The target is the phage gp6-like head-tail connector protein from Erysipelotrichales.

Target sequence: MDNMAKLTILKNNLQMLNNTNDEYLDSLLEQAESLMKREGIQNDETMDYHMAQIDYAAFLFRKRANLEAPFPDHLRWELNNLLFSQKAR

Starting nanobody, numbered sequentially rather than by an antibody scheme: EVQLVESGGGLVQPGGSLTLSCAASGFTFSSYIMAWYRQAPGKKRELVAGVNTDGSTVYMDSVKGRFTISRDNAKNSVYLQMNSLRAEDTAVYYCAALREVESTPKEDYWGQGTLVTVSS

Here is the predicted structure of the unmutated complex.
């Protein structure tokens, strides 16, 4: 999945109708990948990886609007499932 | 010293059942996600089932409905109930403790494996 497709899905998740935040959202996608790598999750170019990256970026965006936003259970499960899958190899 | 010790493997006829157990020591069991992997001769190791710290589970498609993973944090143990066993389930089964995302420990731990043979 290319970066434009990721940005489009991310904007839809955040209900954004314009391009005002595109550069910032791109930086959140990059930050999400870096944070996932720190957790031992490699970019294996799977759809599961890309969807987890997008969901992580959406969380990072929402957290800035609400510093008390909890780490979502569904995101934790997505990331843990990637760990389970990637350790099989 | 960290230890993961599998038990419960053996020889069983097709359609039979086995329960695998994995006893953990030397680390904070409740903060690790736990899984069973298996490796048949000449094949790559594959995920069988996983259980998260909150108790939610994941299964490979070929074992759904037949296998059940569970954990008991009070006993530092994870189990795999295997029902309706088939010849293709023959493998060495490994217990693994993987670090959860956002956890402090960075190391994964693996057991030595227990052999399950399904044969007439």
């Amino acid at each position: 999945m290319d970066n434009m497709a990721k940005l489009t899905i991310l904007k839809n998740n955040l209900q954004m109708l314009n391009n005002t935040n595109d550069e910032y959202l791109d930086s959140l996608l990059e930050q999400a990948e870096s944070l996932m790598k720190r957790e031992g999750i490699q970019n294996d170019e799977t759809m599961d990886y890309h969807m987890a990256q997008i969901d992580y970026a959406a969380f990072l965006f929402r957290k800035r609007a609400n510093l008390e936003a909890p780490f979502p259970d569904h995101l934790r499960w997505e990331l843990n499932n990637l760990l389970f899958s990637q350790k099989a190899r | 010293e960290v230890q993961l010790v599998e038990s419960g493997g053996g020889l069983v006829q097709p359609g039979g059942s086995l329960t695998l157990s994995c006893a953990a020591s030397g680390f904070t069991f409740s903060s690790y996600i736990m899984a069973w992997y298996r490796q048949a001769p000449g094949k790559k190791r594959e995920l069988v089932a996983g259980v998260n710290t909150d108790g939610s589970t994941v299964y490979m498609d070929s074992v759904k409905g037949r296998f059940t993973i569970s954990r008991d944090n009070a006993k530092n143990s994870v189990y795999l109930q295997m029902n309706s066993l088939r010849a293709e389930d023959t493998a060495v089964y490994y217990c693994a403790a993987l670090r959860e995302v956002e956890s402090t420990p960075k190391e994964d731990y693996w057991g030595q494996g227990t052999l399950v043979t399904v044969s007439s």

Every structure and outcome below is a computer prediction, unconfirmed by experiment.

## Step 1: E102M

Binder Glu102, in CDR3, rests against target Phe71 and hydrogen-bonds through its backbone to target Glu39. E102M is predicted to improve binding and is carried forward. Methionine keeps both contacts and also leans on Glu39, while binder Val58 gains contact with target Asn81. A neutral, nonpolar chain probably suits a site between an acid and an aromatic ring.

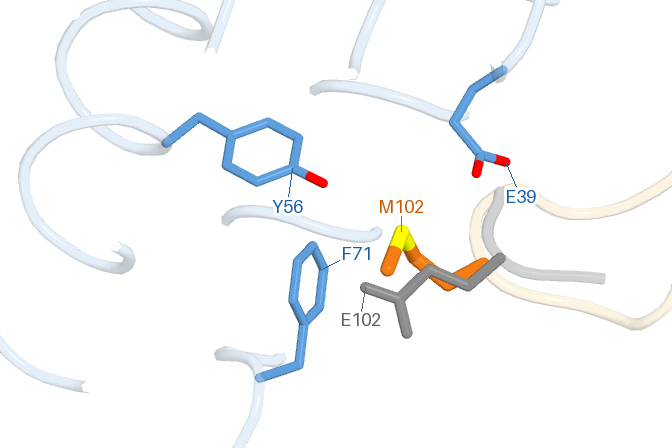
E102M near target Glu39, Tyr56 and Phe71, with the old side chain gray, the new one orange and target residues blue. Here and below, any dashes link polar atoms that lie close in one sampled model; the description keeps to bonds found in a majority of the models.

## Step 2: V58Y

Binder Val58, in CDR2, touches target Asn81 and Phe84. Carrying V58Y, the binder is predicted to bind far more weakly than the running best. No reliable bound structure emerges, but the ring may be too bulky.

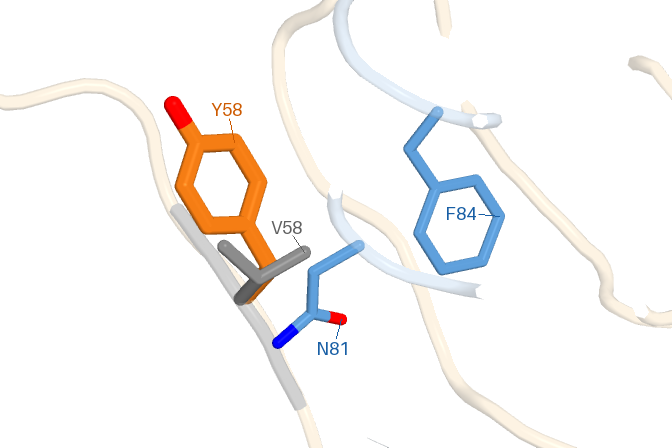
V58Y laid onto the earlier design's pose, beside target Asn81 and Phe84.

## Step 3: D54L

Asp54, in CDR2, lies against target Trp77 and hydrogen-bonds to it. Grafting D54L onto the running best greatly loosens its predicted grip. The variant cannot be placed with confidence, possibly because leucine's side chain cannot supply that hydrogen bond.

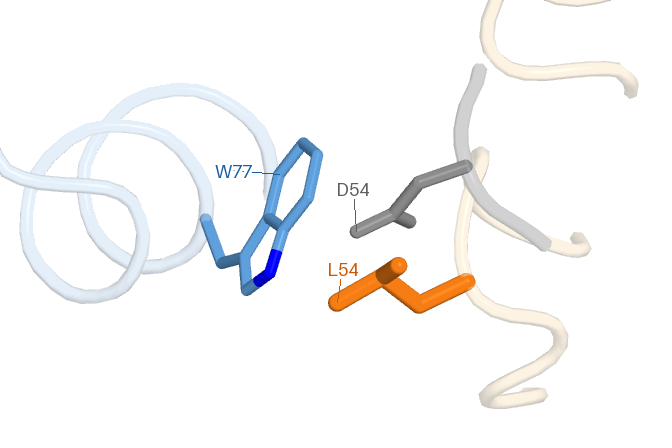
D54L beside target Trp77.

## Step 4: N52Q

Asn52, in CDR2, hydrogen-bonds to target Asn80. In the prediction, N52Q helps binding, and it joins E102M in the running best. Glutamine keeps the bond, adds others to target Asn81 and the Trp77 backbone, and nestles against Trp77 and Asn80. Its extra methylene probably brings the amide within reach of these partners.

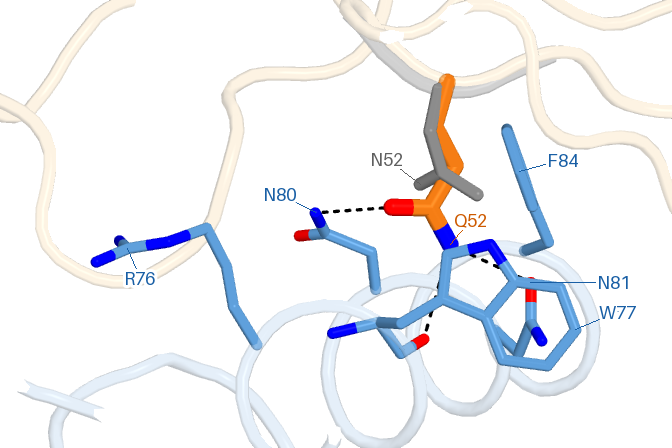
N52Q among target Trp77, Asn80, Asn81 and Phe84.

## Step 5: S56R

The binder is altered by S56R, at a CDR2 serine touching target Trp77. Its predicted grip stays about the same, and serine is retained. Arginine also touches Trp77, and binder Gln52 gains contact with target Phe84, apparently to little effect.

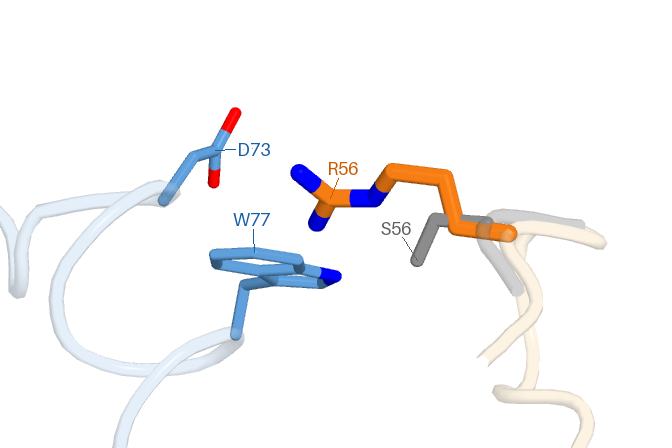
S56R near target Asp73 and Trp77.

## Step 6: V58R

Binder Val58 still touches target Asn81 and Phe84. V58R is expected to impair binding severely, and it yields no dependable complex. Together with the tyrosine result, this suggests limited room for large side chains.

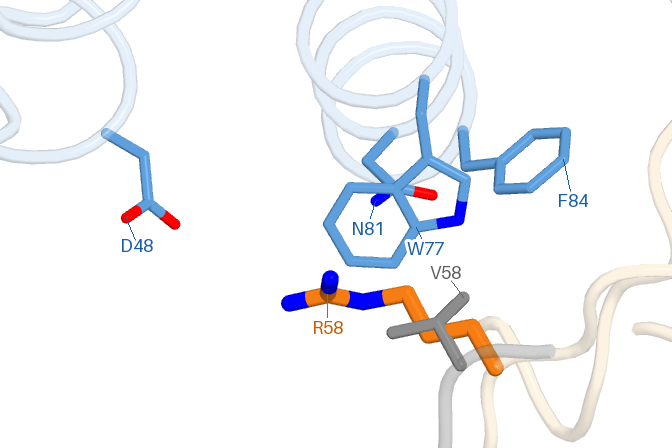
V58R near target Asp48, Trp77, Asn81 and Phe84.

## Step 7: D108G

Asp108, in CDR3, forms a salt bridge with target Lys87. With D108G, the binder falls far below the running best in predicted binding, and its placement is uncertain. Glycine removes the charge that pairs with lysine and may also make the loop too flexible.

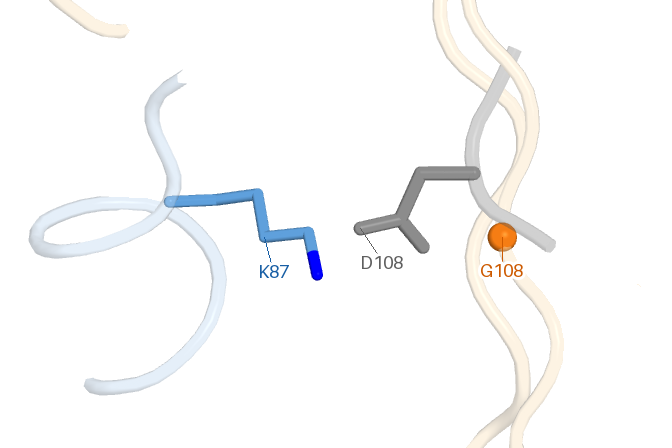
D108G beside target Lys87.

## Step 8: Q52E

Binder Gln52 hydrogen-bonds to target Asn80, Asn81 and the Trp77 backbone. Introducing Q52E sharply loosens the modelled grip, leaving no trustworthy pose. Glutamate has nearly the same shape, but its charged side chain cannot donate hydrogen bonds, which this site probably requires.

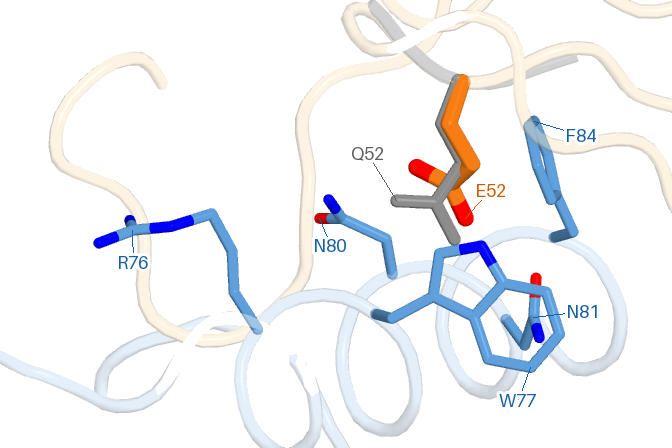
Q52E laid onto the earlier design's pose, among target Trp77, Asn80 and Asn81.

## Step 9: I33F

Ile33, in CDR1, sits against target Asn80 and Phe84. By computation, I33F hurts binding badly. The ring touches only Phe84, and binder Ala35 loses contact with that residue. Binder Gln52 also loses its bond to the target's Trp77 backbone and its packing with Asn80. Although CDR3 gains contacts, the rigid ring seems to crowd its neighbours out of position.

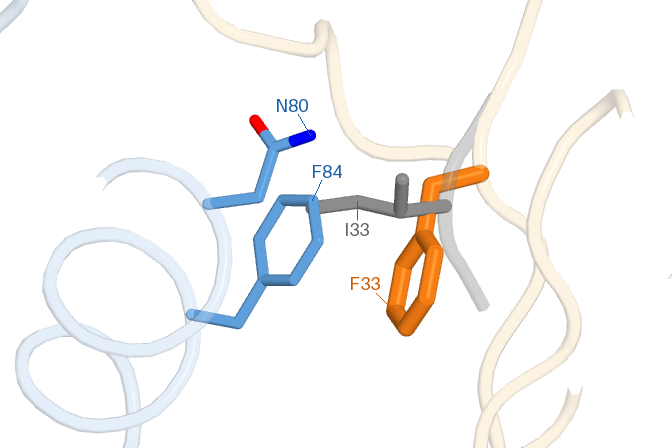
I33F beside target Asn80 and Phe84.

## Step 10: I33M

The same isoleucine, against target Asn80 and Phe84, is altered by I33M. The predicted grip tightens, and the mutation is carried forward with N52Q and E102M. Methionine keeps both contacts and reaches target Leu83, probably because its flexible, unbranched chain fits where a ring cannot.

Nearby contacts shift too. Binder Gln52 meets Phe84, binder Glu100 trades its Asn80 hydrogen bond for packing, and binder Val101 exchanges target Arg76 for Glu39.

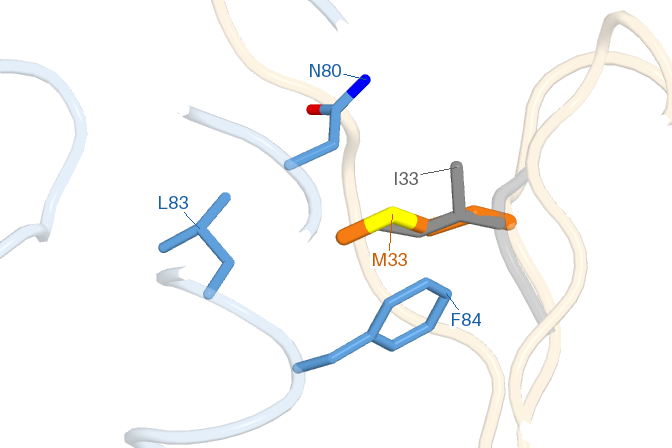
I33M beside target Asn80, Leu83 and Phe84.

## Step 11: V101D

Val101, in CDR3, contacts target Glu39, Leu79 and Leu83, and its backbone hydrogen-bonds to target Asn80. V101D is predicted to impair binding greatly, with no convincing bound arrangement. Burying a negative charge beside leucines and another acid is probably costly.

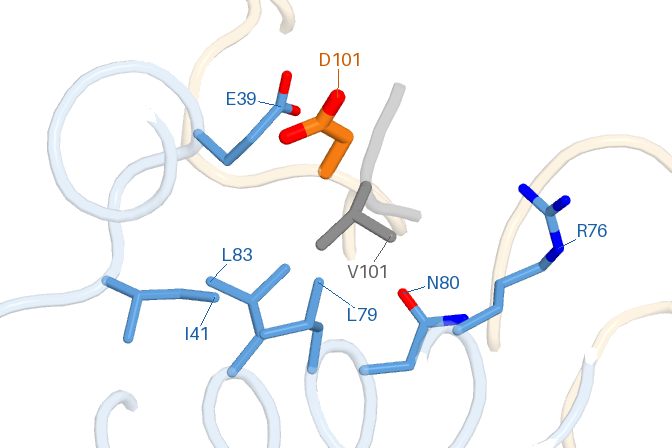
V101D laid onto the earlier design's pose, among target Glu39, Leu79, Asn80 and Leu83.

## Step 12: Q52N

Binder Gln52 now engages target Trp77, Asn80, Asn81 and Phe84. Carrying the reversion Q52N, the binder is expected to bind far less well than the running best. Asparagine only grazes the last three, and binder Ser56, Glu100 and Val101 also lose contacts. The loss is more pronounced than the gain in step 4, suggesting that glutamine's reach matters more alongside binder Met33.

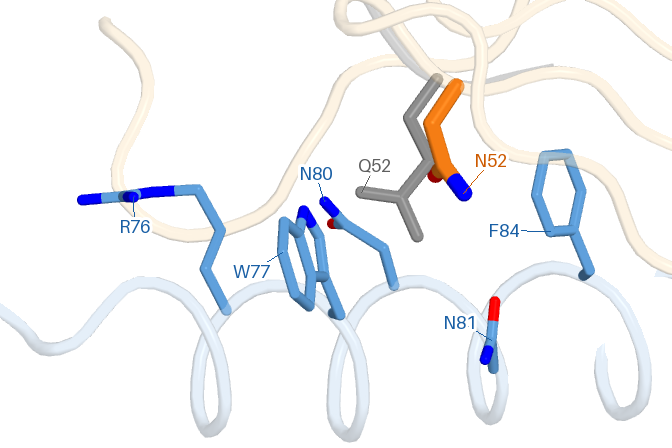
Q52N among target Trp77, Asn80, Asn81 and Phe84.

## Step 13: D54Y

Binder Asp54 holds target Trp77 by packing and a hydrogen bond. Grafting D54Y onto the running best loosens its computed grip. Tyrosine leaves Trp77 and merely brushes target Arg76, while binder Ser56 switches from packing to hydrogen bonding with Trp77. As with leucine, losing aspartate's own bond is a plausible cause.

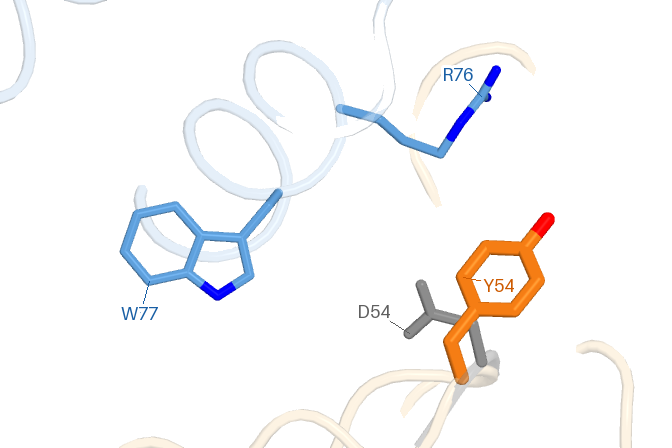
D54Y near target Arg76 and Trp77.

## Step 14: S56R with Met33

Binder Ser56 still touches target Trp77, but the running best now includes I33M. Here S56R hurts predicted binding. Arginine keeps the contact and forms a salt bridge with target Asp73, yet binder Asp54 loses its hold on Trp77. The new bridge apparently fails to repay that loss, which does not occur in step 5.

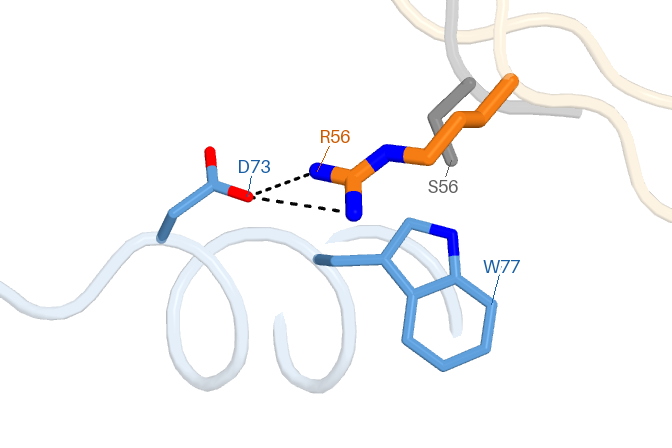
S56R beside target Asp73 and Trp77.

## Step 15: E100G

Glu100, in CDR3, rests on target Asn80 and is altered by E100G. The modelled grip loosens. Glycine scarcely reaches target Asn80 and Leu83, and binder Asp54 and Ser56 both lose target Trp77. Glutamate may therefore help seat the binder as a whole.

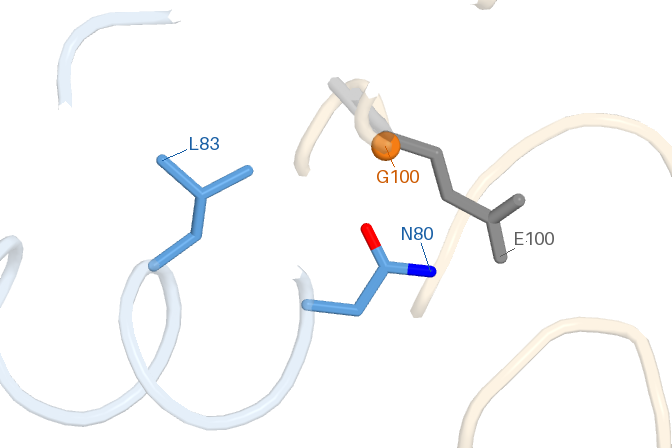
E100G near target Asn80 and Leu83.

## Step 16: D108E

Binder Asp108 pairs with target Lys87. D108E makes little difference to predicted binding, so aspartate stays. Glutamate preserves the salt bridge, while binder Lys106 replaces binder Arg99 as the charged partner of target Glu39. Set beside D108G, this suggests that charge matters more than length.

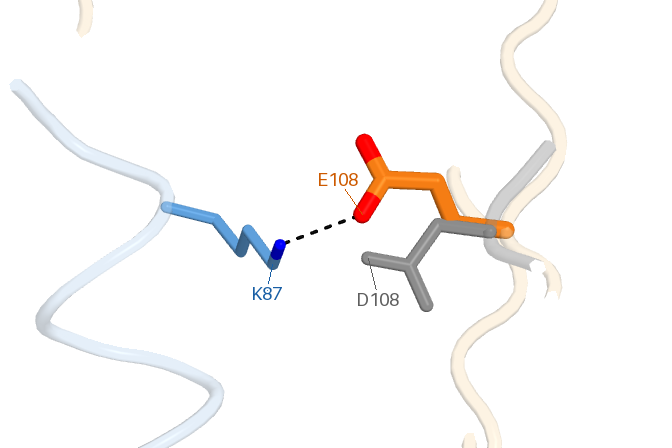
D108E beside target Lys87.

## Step 17: L98S

Leu98, in CDR3, lies against target Phe84 and Lys87. With L98S, predicted binding is weaker than in the running best. Serine touches only Lys87, and target Glu39 again switches from binder Arg99 to Lys106. Since step 16 tolerates that switch, the lost nonpolar contact with Phe84 is the likelier cause.

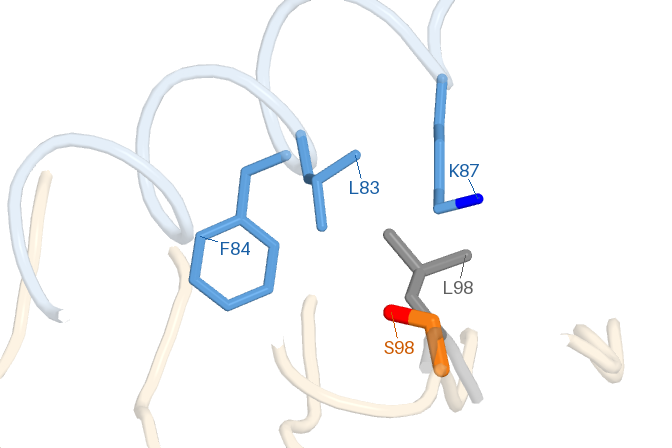
L98S near target Leu83, Phe84 and Lys87.

## Step 18: S56A

Binder Ser56 sits against target Trp77. Adding S56A leaves the predicted grip essentially unchanged, and the mutation is not kept. Alanine makes the same contact, so the hydroxyl appears dispensable.

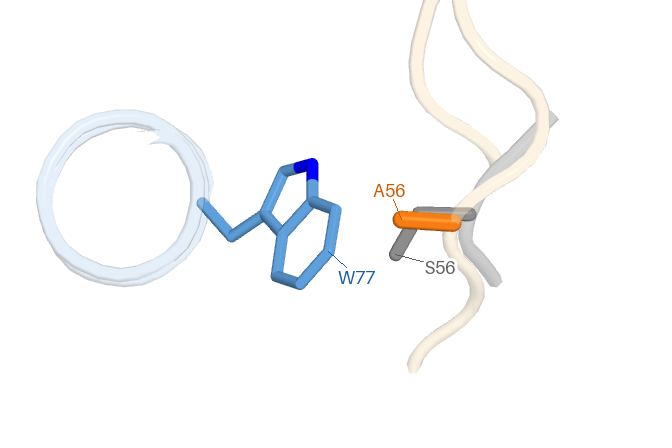
S56A beside target Trp77.

## Step 19: V101F

Binder Val101 fits among target Glu39, Leu79 and Leu83. As modelled, V101F hurts binding. Phenylalanine keeps the backbone bond to target Asn80 and reaches target Ile41, Tyr56 and Phe71, but gives up Leu83. Binder Ser56 also loses target Trp77, and binder Arg99 loses its bond to the Glu39 backbone. Accommodating the ring probably costs more than its new contacts return.

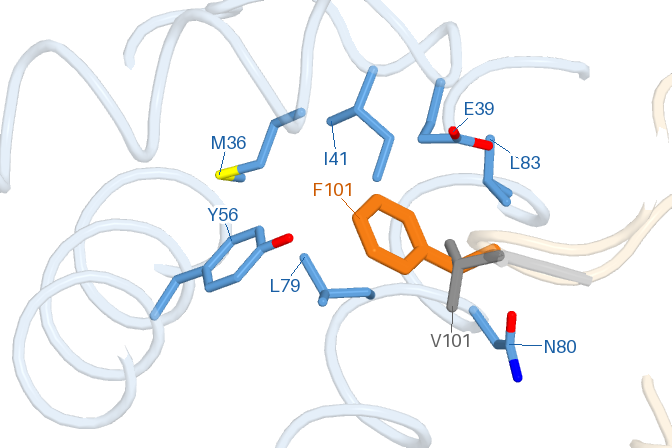
V101F among target Glu39, Ile41, Tyr56, Leu79 and Leu83.

## What the target wants

The best design of the series carries I33M, N52Q and E102M. It is predicted to bind far better than the start, and its interface is modelled with confidence.

Final sequence: EVQLVESGGGLVQPGGSLTLSCAASGFTFSSYMMAWYRQAPGKKRELVAGVQTDGSTVYMDSVKGRFTISRDNAKNSVYLQMNSLRAEDTAVYYCAALREVMSTPKEDYWGQGTLVTVSS

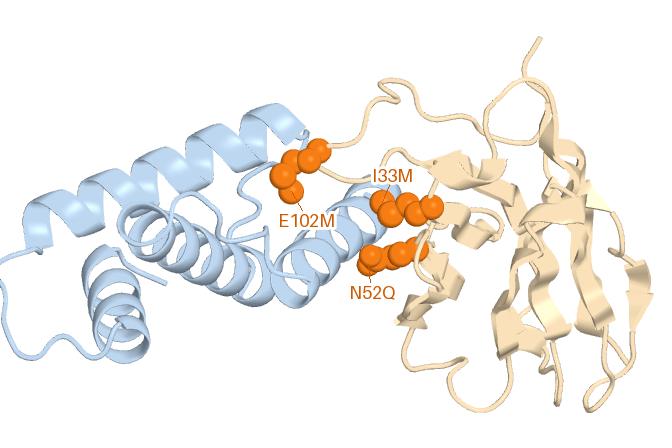
The final complex, with the target pale blue, the binder pale orange and side chains that differ from the start as orange spheres.

The predictions favor a binder that covers the target's helical face from Arg76 to Ala88 with closely fitting nonpolar side chains. Binder Met33, Val58 and Leu98 surround target Phe84, along with Ala35, Tyr37 and Leu47, which are not varied here. Compact Val101 suits the site by target Leu79 and Leu83, and neutral Met102 suits the one by target Glu39 and Phe71.

Among polar binder positions, they favor glutamine at 52 for target Trp77, Asn80 and Asn81, aspartate at 54 for Trp77, and either acid at 108 for target Lys87. Serine and alanine serve about equally at 56.

They disfavor aromatic rings at binder positions 33, 54, 58 and 101, negative charge at 52 or 101, leucine at 54, and the shorter residues tried at 52, 98, 100 and 108. Arginine is disfavored at 58, and at 56 once Met33 is present. An added contact tends to help predicted binding only when the binder's hold on Trp77 and Phe84 survives.